Client: What chemical problem does this site on the Nocardia PE domain-containing protein pose for my minibinder?

Target: MAQKVTIDYGQADIAAFKQGALSGHIKFDPDVVDDMVRVYDDLIDGLQKEIKSIEKITNVNNFGGFPSTQQLAEGFGRKADEYATVLKQFVVGATQLQEAYLIAGGKIKDAEAKNAQLIRIAGEGNPAQ

Starting binder: DEKEKLKEALRRFAERFAEKMLEALKEFRKWFISDDDDDESGEKIVEKVEEISKKWDEVIEEL

The two are predicted to dock like this:
């Protein structure tokens, strides 16, 4: 029996932070915001590459047809799906942090671009509801 | 000050995010990277998490 894997990295706290930043009571230095966004861009790129690597494994479930690996093959498929799901959640979390930073730095157009990216990512790994 | 409380909350969130990410990476990579071929993408992610943490410490007082 498999269950969806959901990492609680503080999603509700990010949402509260974004609302606080939108209220205009908080102003971060825009240059510092840009630096943090850039570092998170690099993290997201690394996570995306890892997701692609894992998706190759799930697409090629036959590890050369080894009879002794049939039980591991079933476990690998399930674990690969879980890992990809978790990695996508971390991409979502990192993107949400970037969006929150951009809002707090007054960079609303850039925040909208991150939100569009977030919606795309969330739709792939965890359908928005 | 509410800005300072928000900065502290954001810092704690980022630390928890990084902790959960590193923990999950270790857990899942055991299934797919079995020893010496523990590769560059996982290590690069760890390096970026460390870079973020260091950057975070530098910039939190300027935010």
């Amino acid at each position: 029996m498999a269950q969806k894997v959901t990492i609680d990295y503080g999603q509700a706290d990010i949402a509260a932070f974004k609302q606080g930043a939108l209220s205009g009571h908080i102003k971060f230095d825009p240059d510092v915001v840009d630096d943090m966004v850039r570092v998170y861009d690099d993290l997201i790129d690394g996570l995306q590459k890892e997701i692609k690597s894992i998706e190759k494994i799930t697409n090629v479930n036959n590890f050369g047809g080894f009879p002794s690996t049939q039980q591991l093959a079933e476990g690998f498929g399930r674990k690969a799906d879980e890992y990809a799901t978790v990695l996508k959640q971390f991409v979502v979390g990192a993107t949400q942090l970037q969006e929150a930073y951009l809002i707090a730095g007054g960079k609303i157009k850039d925040a909208e671009a991150k939100n569009a990216q977030l919606i795309r990512i969330a739709g792939e790994g965890n359908p928005a509801q | 000050d509410e800005k300072e409380k928000l900065k502290e909350a954001l810092r704690r969130f980022a630390e928890r995010f990084a902790e959960k990410m590193l923990e999950a990476l270790k857990e899942f990579r055991k299934w797919f990277i079995s020893d010496d071929d523990d590769d560059e993408s996982g290590e690069k992610i760890v390096e970026k998490v460390e870079e973020i943490s260091k950057k975070w410490d530098e910039v939190i007082e300027e935010l």

Consultant: Two binder helices must cover a long, mostly helical surface where aromatic and aliphatic side chains lie among charged ones, burying the greasy groups without stranding the polar ones. All structures and outcomes here are computed predictions, untested by experiment.

Client: Might K20->Y make this a weaker binder?

Consultant: Yes, it is predicted to be weaker. In the binder's first helix, K20 lies against target I7 and F90, whereas tyrosine keeps only F90. A rigid ring may span the two less easily than a flexible chain.

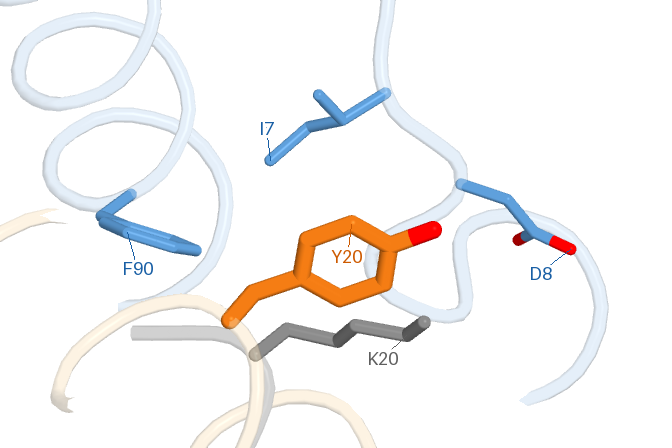
K20->Y beside target I7, D8 and F90, with the old side chain gray, the new one orange and target residues blue. Dashes in these pictures mark polar contacts in a single prediction; a bond that most other predictions lack is treated as absent in the text.

Client: Is it true that F32->Y leaves binding unaffected?

Consultant: No, predicted binding drops. Binder F32, in a loop, nestles among target I54, I57, K79, A80 and Y83. The mutant cannot be placed reliably, but that largely nonpolar pocket plausibly disfavors a hydroxyl.

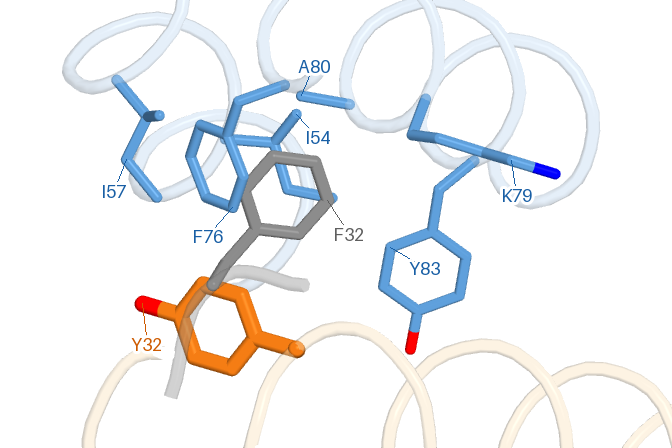
F32->Y among target I54, I57, F76, K79, A80 and Y83.

Client: Do K7->I and L25->Y together damage the interface?

Consultant: Yes, modelled binding suffers badly. In the parent, K7 touches target F28 and L25 touches target Y83. The mutant's position is uncertain, so contacts cannot apportion the blame.

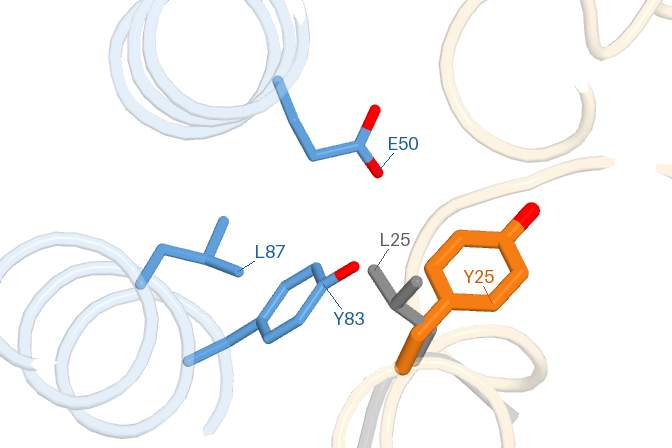
L25->Y near target E50, Y83 and L87.

Client: Verdict on F13->W with F17->V?

Consultant: Strongly detrimental, as modelled. The parent's two rings cover a patch including target Y9, I14, F90 and L97. Enlarging one while shrinking the other may spoil the fit, though no dependable complex emerges.

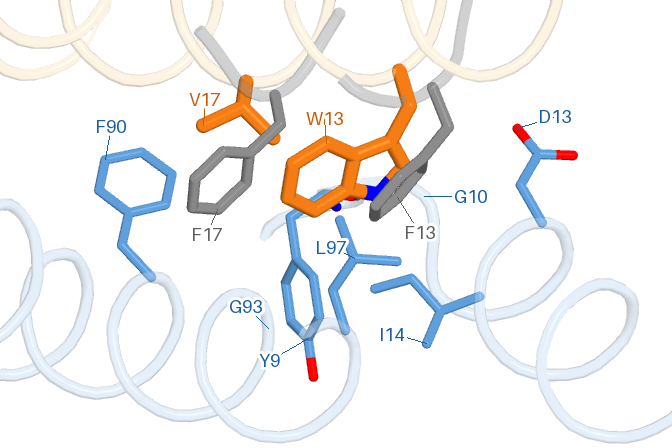
F13->W and F17->V near target Y9, I14, F90 and L97.

Client: Would S41->R be expected to mature affinity?

Consultant: Yes, predicted affinity rises greatly, and this mutant becomes the parent. In the binder's second helix, serine hydrogen-bonds to target E50. Arginine forms a salt bridge with E50 and lies along both it and target K49, so charge and reach probably both help. Elsewhere, binder R16 gains a salt bridge to target D8.

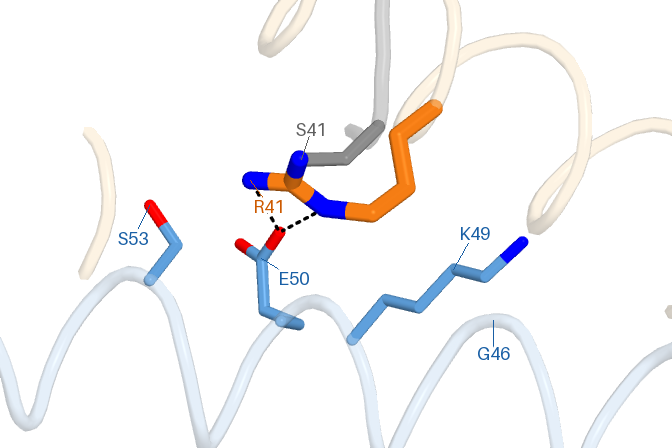
S41->R beside target G46, K49, E50 and S53.

Client: I wonder whether A24->F with W31->P weakens the binder.

Consultant: Yes, it is predicted to be much weaker. Phenylalanine adds target Y83 and V86 to alanine's contact with F90, but proline only grazes target F76, where tryptophan covers F76 and K79. Proline may also distort the helix end, although neither change is tested alone.

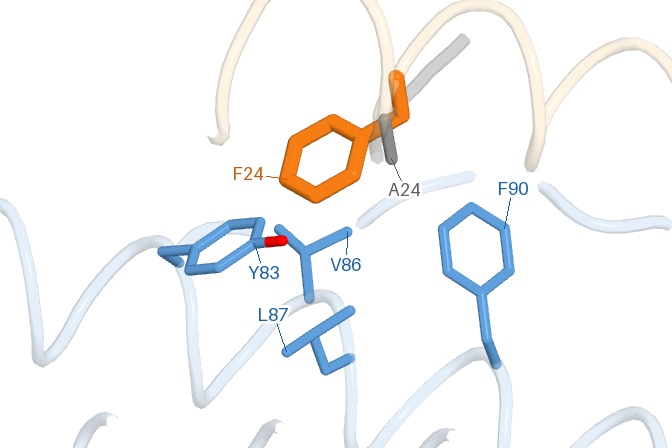
A24->F near target Y83, V86, L87 and F90.

Client: Would L6->Y with R16->Q leave binding as it is?

Consultant: No, computed binding rises sharply, and both changes join the parent. Where leucine touches only target I26, tyrosine also reaches target F17, G20 and F28 and hydrogen-bonds to the backbone of that F17. Nearby, binder E2 and K3 gain hydrogen bonds to target H25 and the K27 backbone. Glutamine gives up arginine's contacts with target D8 and Y9, so tyrosine looks the likelier contributor, though the pair leaves that unproven.

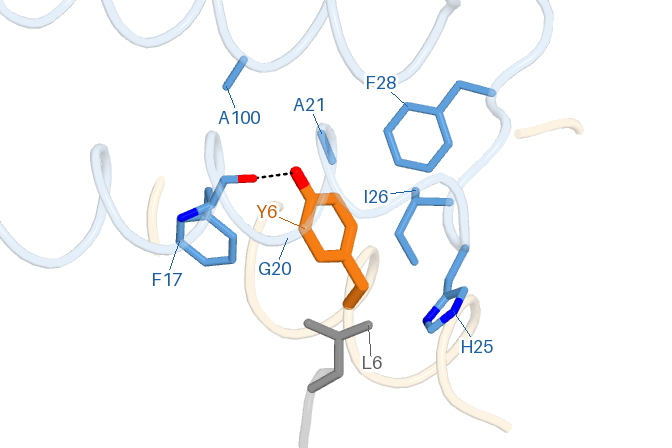
L6->Y among target F17, G20, H25, I26 and F28.

Client: Can you tell me whether F28->Y harms the interface?

Consultant: Yes, binding is expected to suffer greatly. Either ring on the binder sits against target K79, E82, Y83 and V86, and tyrosine adds a hydrogen bond to E82. That bond may not repay stripping water from the partners. Far away, binder K3 and Y6 lose their bonds to the target backbone.

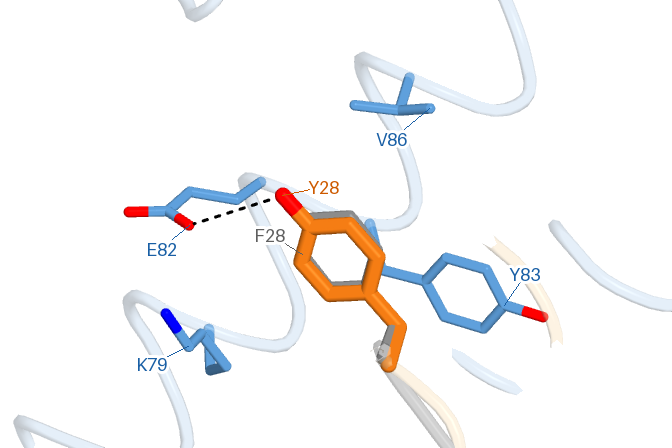
F28->Y against target K79, E82, Y83 and V86.

Client: Your verdict on A9->F?

Consultant: Very detrimental in the prediction. Alanine touches target F17; phenylalanine also touches target D13, while binder E2 and K3 lose their hydrogen bonds. The bulk may shift this end of the helix.

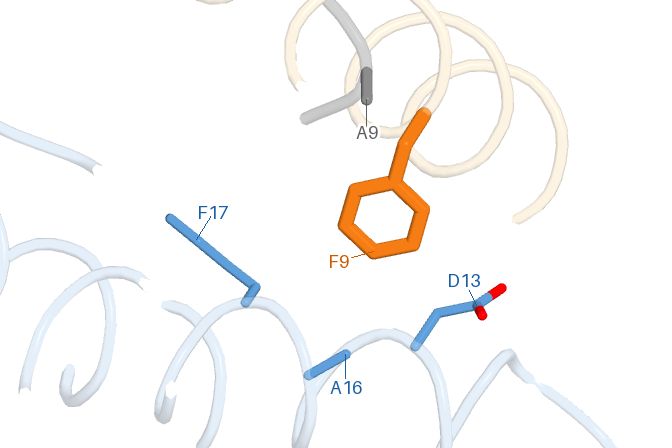
A9->F beside target D13, A16 and F17.

Client: Is M21->L predicted to mature affinity?

Consultant: No, modelled affinity erodes. Both side chains meet target L43, L47 and F90, so these contacts do not explain it. Unbranched methionine may simply fit better.

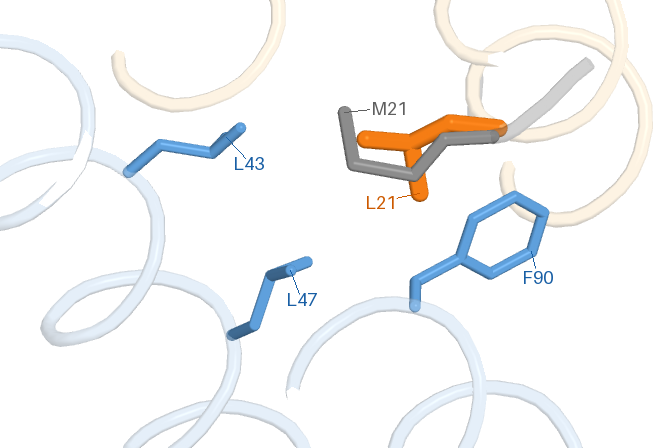
M21->L among target L43, L47 and F90.

Client: Might Q16->R together with M21->L give a weaker binder?

Consultant: Yes, predicted binding is weaker than the parent's. Unlike glutamine, arginine pairs with target D8 and touches Y9, while leucine keeps methionine's neighbors. Restoring that salt bridge does not rescue M21->L.

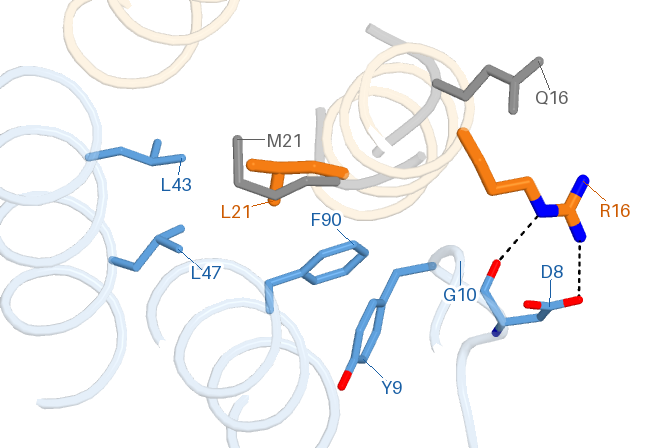
M21->L and Q16->R with target D8, Y9, L43, L47 and F90.

Client: Is binding unaffected by F28->Y plus L63->D?

Consultant: No, it is predicted to fall steeply. Tyrosine again bonds to target E82, and aspartate abandons the terminal leucine's contacts with target F28 and V32. Since F28->Y alone is already very costly, aspartate's share is unclear.

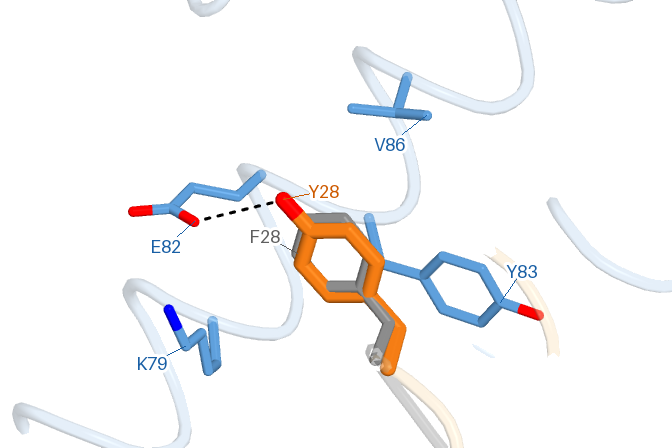
F28->Y beside target K79, E82, Y83 and V86.

Client: Does F13->V with W56->D damage the interface?

Consultant: Yes, computed binding suffers severely. Valine keeps target D13 and I14 but loses G10, F17 and L97. Aspartate trades tryptophan's packing against target M36 and Y101 for hydrogen bonds to Y40 and Y101. Together they probably surrender too much buried nonpolar surface.

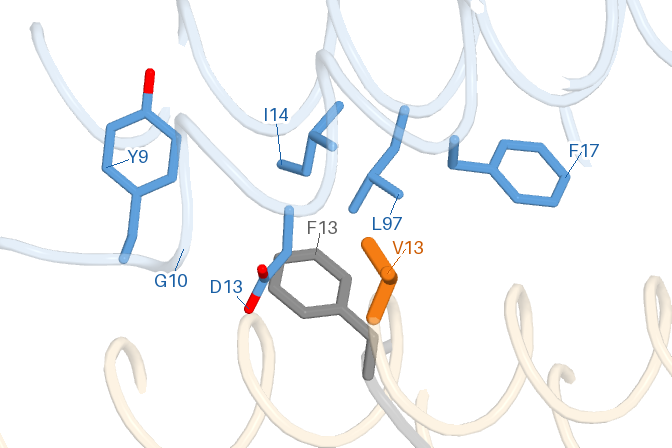
F13->V near target G10, D13, I14, F17 and L97.

Client: And the verdict on W31->F with D38->I?

Consultant: Predicted to be highly detrimental. Isoleucine reaches target S53, I54 and I57, where aspartate only brushes S53, but phenylalanine keeps just target K79 and loses F76. The added packing apparently cannot offset the costs, which could come from either change.

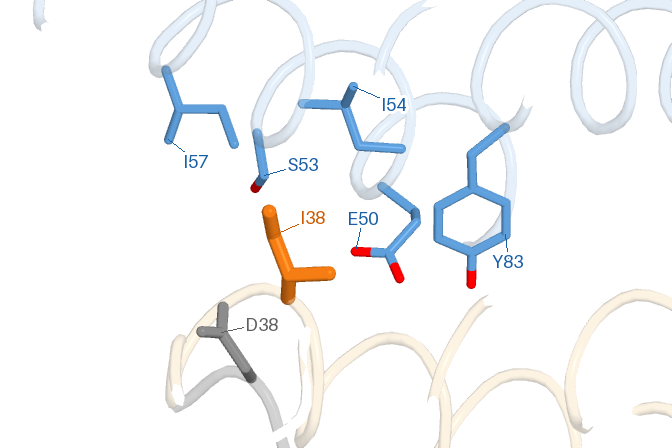
D38->I near target S53, I54 and I57.

Client: Would L25->Y with K48->N be expected to mature affinity?

Consultant: No, predicted affinity erodes heavily. In the parent, L25 rests on target Y83 and L87, and K48 on target D42 and L43. Neither mutant carrying L25->Y settles into a trustworthy complex, which suggests crowding by tyrosine without isolating it.

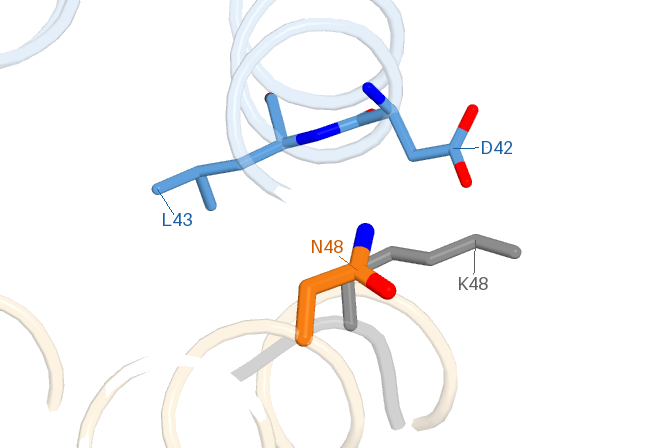
K48->N beside target D42 and L43.

Client: Could you tell me if I52->V weakens the binder?

Consultant: Yes, it is modelled as weaker. Valine retains target V39, Y40 and L43, but with one carbon fewer it presumably fills the space less well. Binder R41 also loses packing against target K49 and E50.

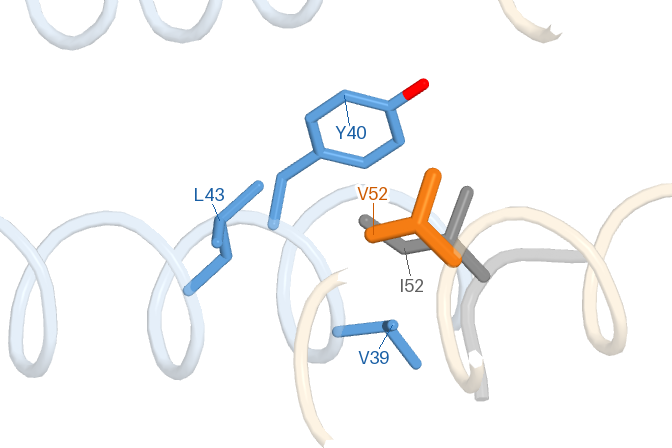
I52->V against target V39, Y40 and L43.

Client: Is it true that Y6->A with L63->M makes no difference?

Consultant: No, predicted binding drops a long way. Alanine loses all of tyrosine's steady contacts, including the backbone hydrogen bond, and methionine keeps target F28 but loses V32. This fits an important role for binder Y6, though methionine may contribute.

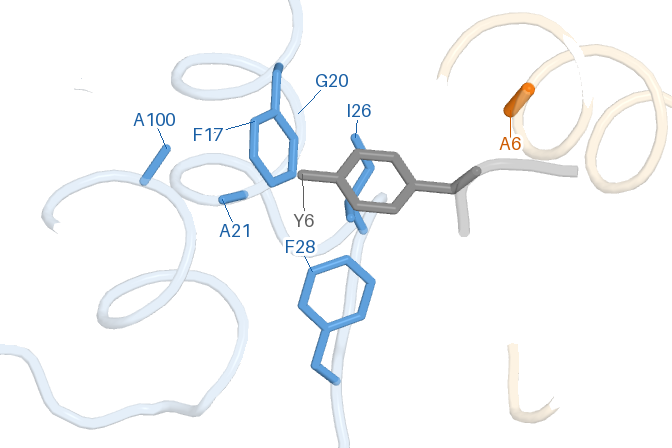
Y6->A near target F17, G20, I26 and F28.

Client: Which design comes out best overall?

Consultant: The one carrying L6->Y, R16->Q and S41->R, predicted to bind far better than the start, with a confidently modelled interface.

Final binder: DEKEKYKEALRRFAEQFAEKMLEALKEFRKWFISDDDDDERGEKIVEKVEEISKKWDEVIEEL

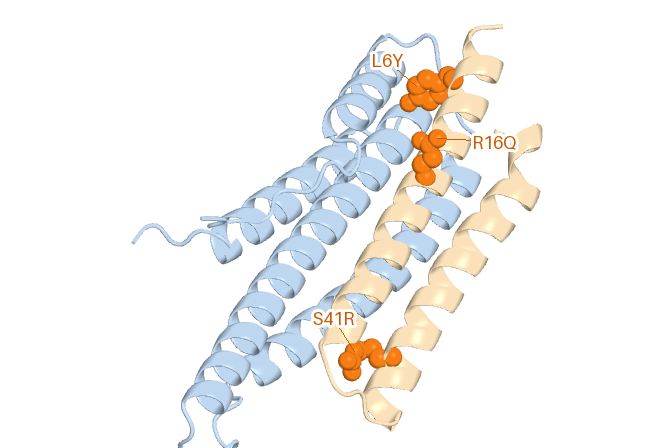
The final complex, with the target pale blue, the binder pale orange and side chains differing from the start as orange spheres.

Client: So what does this target want from a binder?

Consultant: The predictions favor a long nonpolar face on the binder: aromatic F13, F17, F28, W31, F32 and W56, with flexible M21 and isoleucine at 52. They favor arginine at 41, opposite target E50, and lysine over tyrosine at 20. The best design also has tyrosine at 6, offering both a ring and a hydrogen bond to the target backbone.

They disfavor hydroxyls on binder F28 or F32, bulk at A9, leucine at 21 and trimming I52. Paired changes also caution against tyrosine at 25 and against shrinking the interface aromatics. An extra contact alone does not assure better predicted binding, since several mutants gain one and still fall behind their parent.